The target is a DNA-binding transcriptional MerR regulator from Marinimicrobium.

Target sequence: MVSEAVPIRRVSELTGVNSVTLRAWERRYGLLKPLRTAKGHRLYRPEDIARVEAIQRWLARGVAVSQVRALLDQGAEATEVDLSPTDPWQQHRQVMAHALAALDVHALRKRLAALTAEYPMPVLVDHCIEPLLSQWRSDVGQGRPQYGVTSQLLCFESVLYDYFASARHRQSAPKGAPRLLLVDNGRTPDSVLPMIFAYSLGVNRLQVDFFGPVPQAEWLYAVDQRGANAVLLYTDSVPEPGLEAAHRDLERQLAVPIWLAGRQTALVDSALQPHCLGQSHSEILAALEARLPVRVEGPDFSDNGSPGSGASR

Starting binder: MTLREIFYSVMRRYGEKLDYWALQRQFAKEANAAGSDLTFDELYAEFDRLADEYEREYRRRRR

Predicted starting complex, target first:
Amino acid sequence: MVSEAVPIRRVSELTGVNSVTLRAWERRYGLLKPLRTAKGHRLYRPEDIARVEAIQRWLARGVAVSQVRALLDQGAEATEVDLSPTDPWQQHRQVMAHALAALDVHALRKRLAALTAEYPMPVLVDHCIEPLLSQWRSDVGQGRPQYGVTSQLLCFESVLYDYFASARHRQSAPKGAPRLLLVDNGRTPDSVLPMIFAYSLGVNRLQVDFFGPVPQAEWLYAVDQRGANAVLLYTDSVPEPGLEAAHRDLERQLAVPIWLAGRQTALVDSALQPHCLGQSHSEILAALEARLPVRVEGPDFSDNGSPGSGASR
Amino acid sequence: MTLREIFYSVMRRYGEKLDYWALQRQFAKEANAAGSDLTFDELYAEFDRLADEYEREYRRRRR
Repeated sequence: MVSEAVPIRRVSELTGVNSVTLRAWERRYGLLKPLRTAKGHRLYRPEDIARVEAIQRWLARGVAVSQVRALLDQGAEATEVDLSPTDPWQQHRQVMAHALAALDVHALRKRLAALTAEYPMPVLVDHCIEPLLSQWRSDVGQGRPQYGVTSQLLCFESVLYDYFASARHRQSAPKGAPRLLLVDNGRTPDSVLPMIFAYSLGVNRLQVDFFGPVPQAEWLYAVDQRGANAVLLYTDSVPEPGLEAAHRDLERQLAVPIWLAGRQTALVDSALQPHCLGQSHSEILAALEARLPVRVEGPDFSDNGSPGSGASR
Repeated sequence: MTLREIFYSVMRRYGEKLDYWALQRQFAKEANAAGSDLTFDELYAEFDRLADEYEREYRRRRR
């Protein structure tokens, strides 16, 4: 019913699909046809939300976004389709693995460009990038790793870092978009996953400063110099002991919230759990959208010459 | 001071100088300095609520 229709932000919270992706699915691929208000804002009915979830299931099975419309129009369910002989995500990973075996930097970059165009970052990370990283890290960690696997892992990490760092450089956010200081936990030497996450945040039109493992003692300096609205600690490993006791005083000192995100947030002290946004990229993106939504209307509070004015009118 | 009073004080002093997110941060900073027991998540949510109310009054005056 129309009274049950919700704005795009609520759909993003419910499904974990960010608003930029939802708009692309409508405009580029014709996958969604939400209602519009008189002012042009999108409203999604329960059947629209069910359709978003159906799209997600097809993408999880490895079907490219460009092909999903035909499957939905046939009334096919992702759980009902036999993808034998091979899982499409297995096929994507095999192509990447072949390029890795050859240390083919160019082929890896081309493949990343194609995949990032076809899949939301959380899906691409969960089904392709992270499984490959995990596999190679496991292979390198064996007592007698096969000849060449260390070079393959280092090549992969270098290409991933360079690709997403470059891609971040080309991102722009609306004037006056909220700014997030993303801090690597600093307890793992690998910055690749937090770099990829920084790129994902920029796709969602947040201004993101990611400088790596900024020391906690310098967070106030970084927050003040950059005008950050929040600090997000990326916790791919367990945070330093004592953060739970210091958290409230740090927030008061910084005058911004300090949030935690990443795989190890399930293991942090119970006192920190209210500040945890989630473990997966999709959970974290949805939690951030709920807390720092894009403001597109109302008076321009910053129109008296302030840099970064939102200019929504 | 109530949070509402702090909000309007911030708007009077900075409403024409700062953008939305800078105003939100300033509000939270002043509420904290005034002894609020709310978390910064809660302070941000309260700012958003008050800003929406303020915007509705602003639109009515400008129509």

However plausible, the structures and binding effects described here are predictions, not measurements.

## Candidate 1

Q: The starting binder has no reliable pose, so its contacts are unknown. What does G15V/Y20E, in a loop and helix 2, do to binding?

A: It impairs predicted binding. The pose remains uncertain, leaving no contacts to explain why.

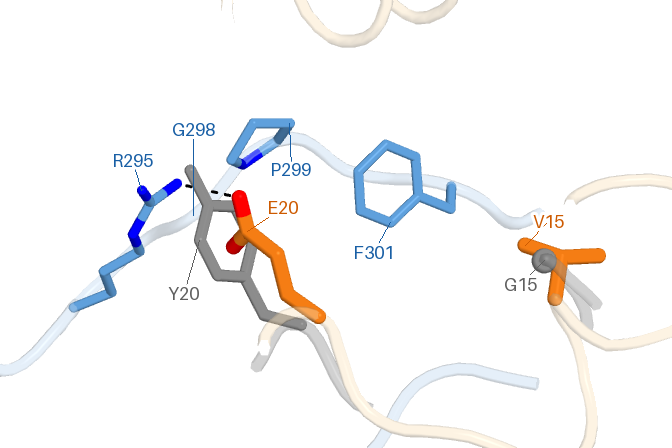
G15V/Y20E, with old side chains gray, new ones orange, and target Arg295, Pro299 and Phe301 blue. The close-ups each come from a single predicted structure, whose polar contacts are dashed; some don't hold up in repeat predictions, and the text doesn't count them.

## Candidate 2

Q: How does R25L/F40N, in helices 2 and 3 of the starting binder, affect target recognition?

A: Predicted recognition suffers. Neither version docks convincingly, so the cause is unclear.

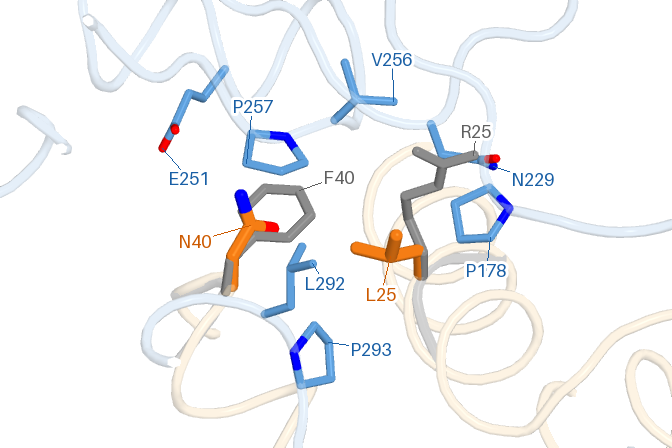
R25L/F40N near target Pro178, Val256 and Pro257, with the old binder overlaid on the new pose.

## Candidate 3

Q: Any binding penalty from Y54S/E55L in helix 3?

A: None is predicted, and no bonus either. Binder Leu55 rests against target Pro299, while binder Ser54 finds no lasting partner. The start remains the running best.

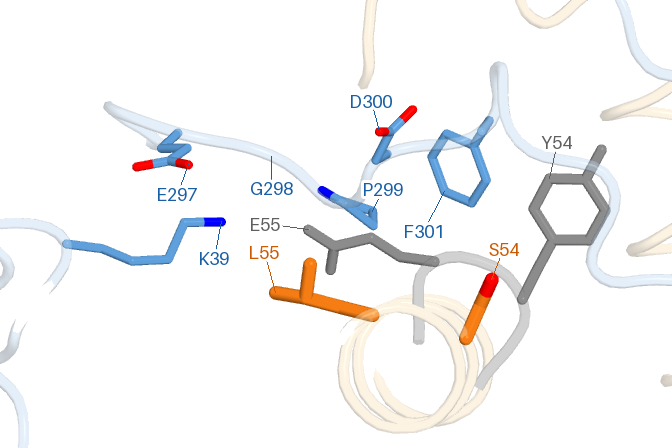
Y54S/E55L near target Pro299 and Phe301.

## Candidate 4

Q: Would D19Y/F40D, in a loop and helix 3, make a stronger or weaker binder?

A: Weaker, the prediction suggests, with no dependable pose to show why.

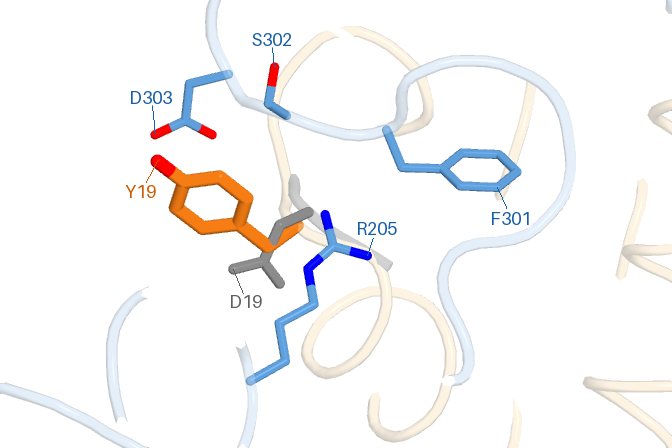
D19Y near target Phe301 and Ser302, with the old binder overlaid on the new pose.

## Candidate 5

Q: Is the pair of loop swaps G15A/L18M predicted to strengthen or weaken binding?

A: It is predicted to strengthen it, and becomes the running best. Binder Ala15 only grazes target Phe301, and binder Met18 has no consistent contact. Alanine may stiffen the loop, but neither swap is tested alone.

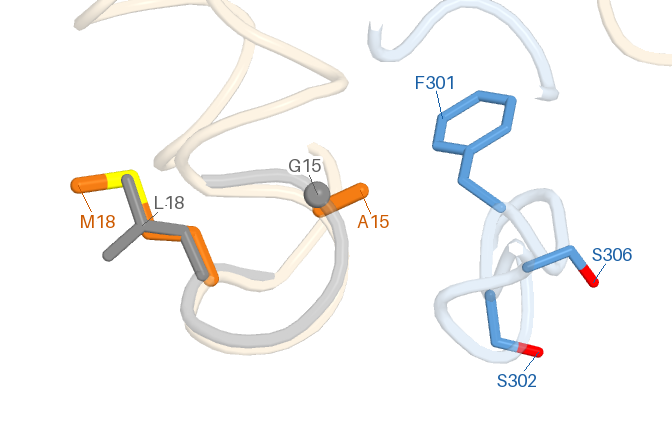
G15A/L18M near target Phe301, Ser302 and Ser306.

## Candidate 6

Q: Binder Met11, in helix 1, and Tyr20 both touch target Phe301; the tyrosine also lies against target Arg295 and hydrogen-bonds to it. Does binding survive M11W/Y20L intact?

A: Yes, predicted binding holds, though the swaps are not kept. In a shifted pose, binder Leu20 touches only target Arg295, while binder Trp11 reaches target Phe301 and Pro307. The larger ring may offset the lost tyrosine contacts.

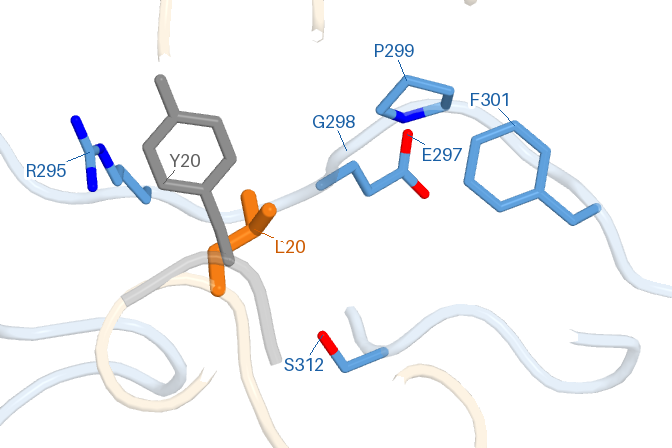
Y20L near target Arg295, Pro299 and Phe301.

## Candidate 7

Q: Binder Tyr20 engages target Arg295 and Phe301, and binder Ala51, in helix 3, meets the same phenylalanine. What does Y20L/A51E do to binding?

A: It impairs predicted binding, and the pose becomes uncertain. Since Y20L is tolerated alongside M11W, the trouble may be a charge beside the aromatic ring, or the absence of that tryptophan.

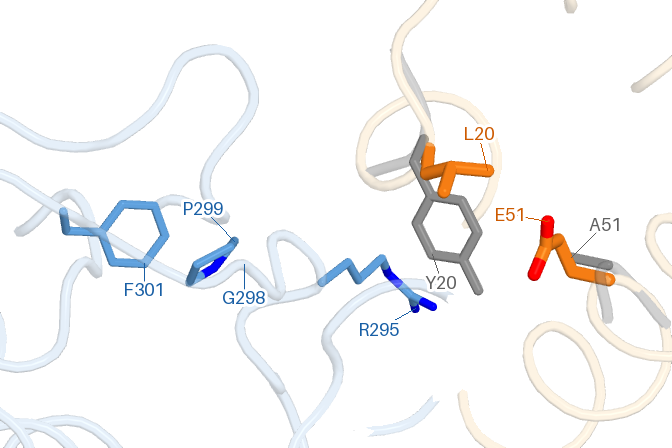
Y20L/A51E near target Arg295 and Phe301.

## Candidate 8

Q: Binder Arg25 forms a salt bridge with target Asp224 and touches Val256; binder Asp41 pairs with target Arg291 and hydrogen-bonds to Trp259. How does R25K/D41E affect recognition?

A: Predicted recognition looks essentially the same, so the running best stands. Binder Glu41 keeps both partners, while binder Lys25 trades the salt bridge for a hydrogen bond to target Ala228's backbone. Conserving both charges probably limits the disturbance.

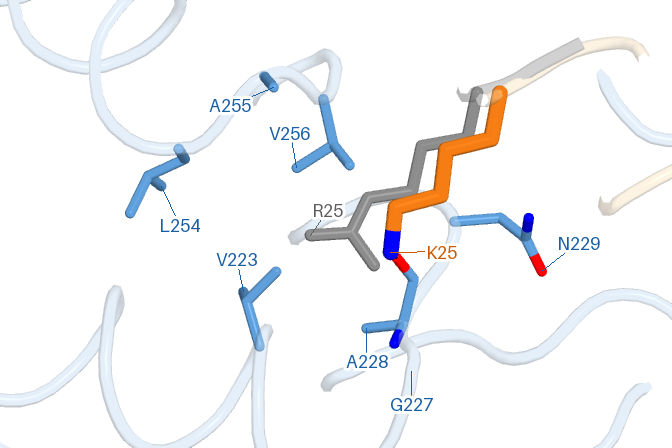
R25K near target Ala228 and Val256.

## Candidate 9

Q: Binder Trp21, in helix 2, nestles among target Ala177, Pro178, Leu292, Pro293 and Arg295, hydrogen-bonding to Gly176's backbone. Binder Arg25 pairs with target Asp224. Any penalty from W21M/R25H?

A: Yes, a large predicted penalty, and no trustworthy pose remains. Methionine probably cannot replace the broad ring, and histidine, short and mostly uncharged, is poorly suited to the salt bridge.

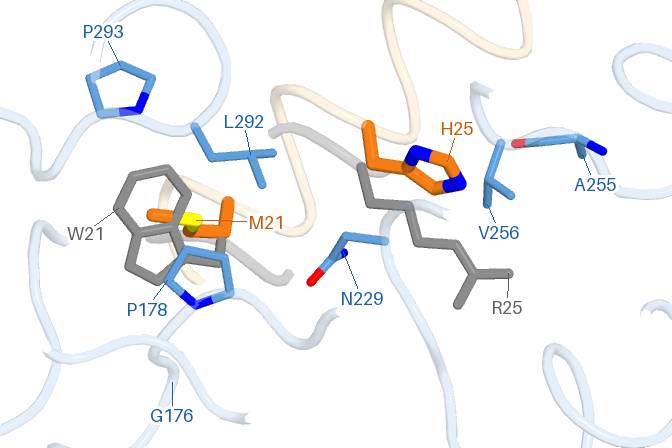
W21M/R25H near target Pro178, Val256, Leu292 and Pro293.

## Candidate 10

Q: Binder loop residue Glu16 brushes target Ser302 and Asn304, while binder Arg25 engages target Asp224 and Val256. Would E16T/R25H bind more strongly or weakly?

A: More weakly, by prediction, with an unresolved pose. A second setback involving R25H casts suspicion on histidine, without isolating it.

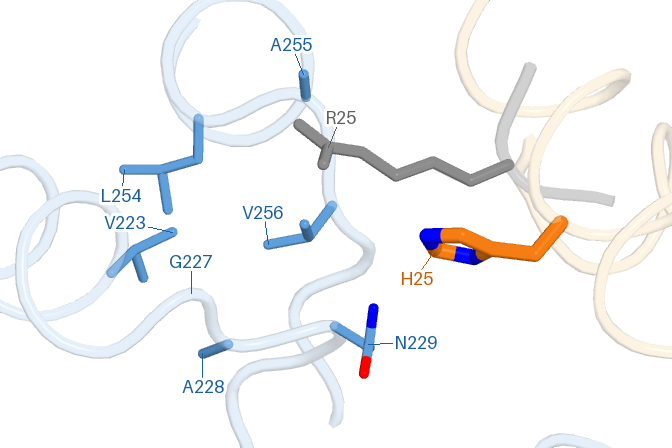
R25H near target Ala255 and Val256.

## Candidate 11

Q: Binder Ala51 touches target Phe301, and binder Glu55 touches target Pro299. Is A51W/E55K predicted to strengthen or weaken binding?

A: Neither; predicted binding stays about the same, and the swaps are dropped. The pose shifts, neither new side chain holds a contact, and binder Tyr54 leaves target Phe301. These helix 3 contacts seem dispensable.

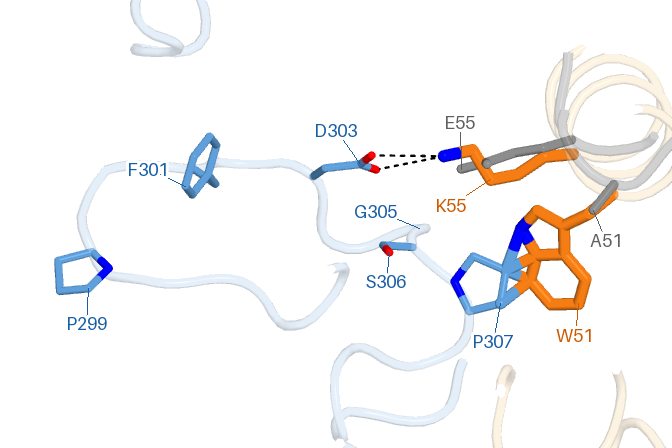
A51W/E55K near target Pro299, Phe301 and Pro307.

## Candidate 12

Q: Binder Glu16 skims target Ser302 and Asn304, while binder Phe40 lies against target Glu251, Arg252, Ala255, Val256 and Pro257. Does binding survive E16L/F40Y intact?

A: No, predicted binding weakens, and the binder cannot be placed reliably. Tyrosine's hydroxyl may fit poorly on this partly nonpolar patch, though the loop swap could contribute.

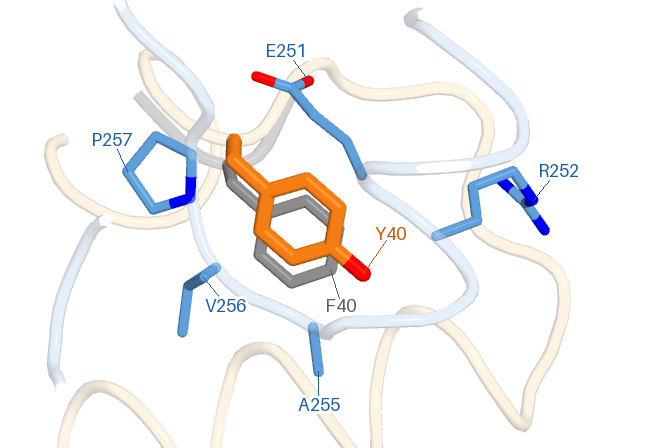
F40Y near target Ala255, Val256 and Pro257.

## Candidate 13

Q: Binder Asp41 engages target Trp259 and Arg291. Its helix 3 neighbour Tyr44 hydrogen-bonds to target Asn229's backbone and touches Pro257 and Leu292. What does D41E/Y44W do to binding?

A: It leaves predicted binding about unchanged and is not adopted. Binder Glu41 retains only the salt bridge; binder Trp44 loses the hydrogen bond but covers target Pro257, Trp259 and Leu292. Nonpolar packing may compensate.

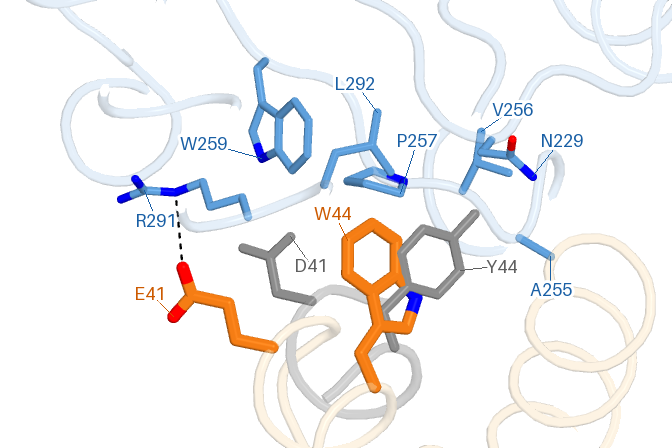
D41E/Y44W near target Pro257, Trp259, Arg291 and Leu292.

## Candidate 14

Q: Along binder helix 3, Asp41 engages target Trp259 and Arg291, binder Glu55 meets target Pro299, and binder Arg62 has no regular partner. How does D41Q/E55Q/R62I affect recognition?

A: Predicted recognition suffers, and the pose is unclear. Neutral glutamine cannot form the salt bridge that aspartate and glutamate make at position 41, a plausible cause, although three swaps blur the attribution.

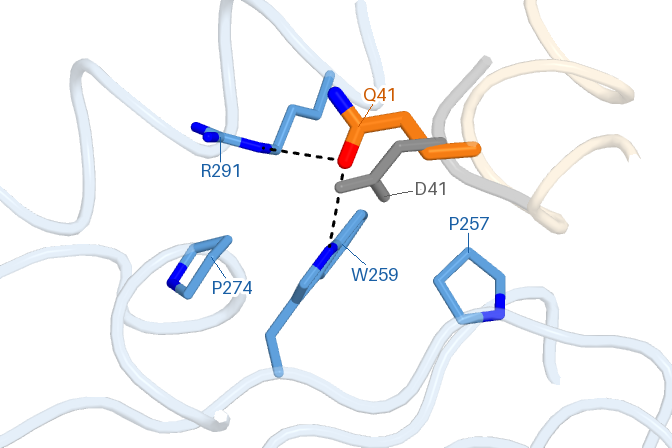
D41Q near target Trp259 and Arg291.

## Candidate 15

Q: Binder Tyr20 contacts target Arg295 and Phe301, and binder Phe40 covers the patch around target Val256. Any penalty from Y20D/F40K?

A: Yes, a heavy one is predicted, with no credible pose. Replacing two aromatic rings with charges likely sacrifices packing at both sites and makes them costly to bury.

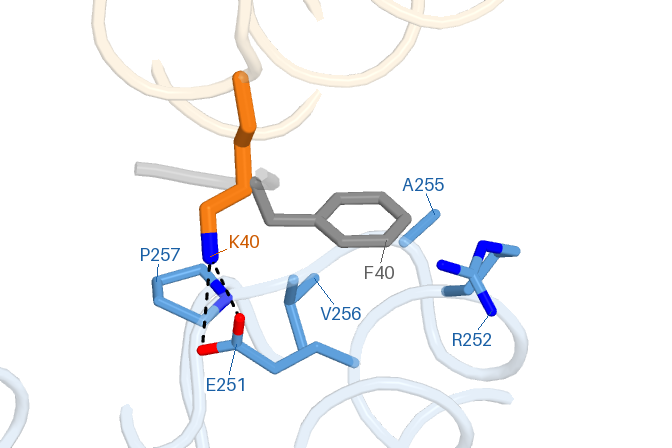
F40K near target Glu251, Arg252 and Val256.

## Candidate 16

Q: Binder Asp19 grazes target Gly176, and binder Phe40 touches target Glu251, Arg252 and Ala255 through Pro257. Would D19N/F40I make a stronger or weaker binder?

A: Much stronger, by prediction, and it becomes the running best. Binder Asn19 brushes target Gly176 and Gly298, while binder Ile40 keeps the patch except target Arg252. As the pose shifts, binder Asp41 loses its hydrogen bond to target Trp259 and nears the like-charged target Glu251. Compact, branched isoleucine may fit well enough to outweigh this, but removing the loop's charge at position 19 could also help.

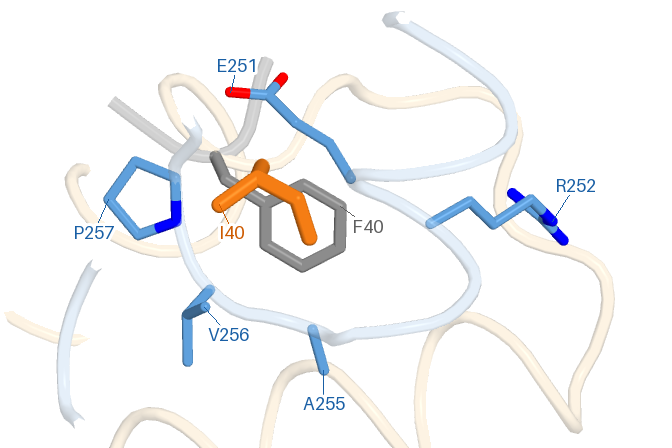
F40I near target Glu251, Ala255, Val256 and Pro257.

## Candidate 17

Q: Binder Glu16 now lacks a stable contact, binder Tyr44 touches target Pro257 and hydrogen-bonds to Ala255's backbone, and binder Asp48, in helix 3, skims target Arg295. Is E16D/Y44N/D48K predicted to strengthen or weaken binding?

A: It is predicted to strengthen it, and is kept. Binder Asp16 only brushes target Ser302, Ser312 and Arg313, binder Asn44 grazes target Pro257, and binder Lys48 has no steady partner. The gain may come from a shifted pose: binder Tyr20 leaves target Pro299 and joins binder Leu23 against target Phe301, while binder Glu55 forms a salt bridge with target Arg295.

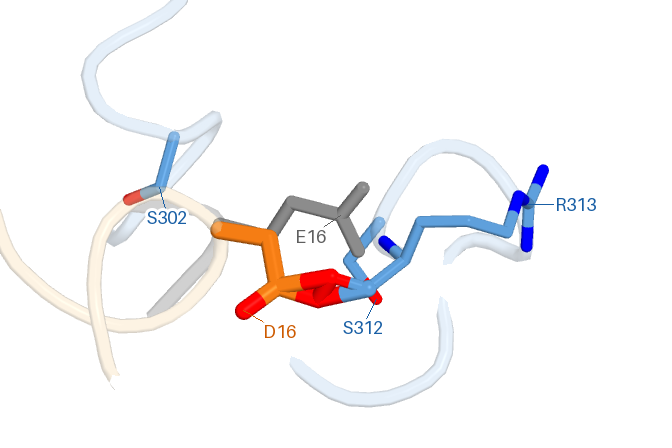
E16D near target Ser302, Ser312 and Arg313.

## What the predictions favor

The overall best is candidate 17, carrying G15A/E16D/L18M/D19N/F40I/Y44N/D48K. It has a confidently modelled interface and far better predicted binding than the start.

Final binder: MTLREIFYSVMRRYADKMNYWALQRQFAKEANAAGSDLTIDELNAEFKRLADEYEREYRRRRR

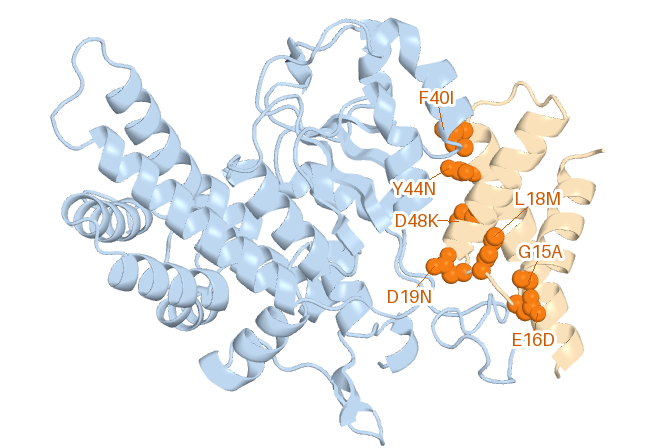
The final complex, with the target pale blue, the binder pale orange and side chains changed from the start as orange spheres.

The predictions favor nonpolar packing at three sites. Binder Trp21 lays a broad ring against target Pro178, Leu292 and Pro293. Binder Ile40 offers a compact side chain to target Ala255, Val256 and Pro257. Binder Met11, Tyr20, Leu23 and Ala51 gather around target Phe301.

Polar contacts complete the modelled interface. The binder's positive Arg25 pairs with target Asp224, and its negative Asp52 and Glu55 pair with target Arg295. Binder Asn32 and the backbone of Ser36 and Asp37 provide hydrogen bonds to target Arg252 or Arg248.

On the binder, the predictions disfavor polar or charged residues and tyrosine at 40, acids at 20, methionine at 21, and histidine or leucine at 25, while position 44 appears not to need a ring. Because every candidate combines swaps, each of these preferences remains an inference.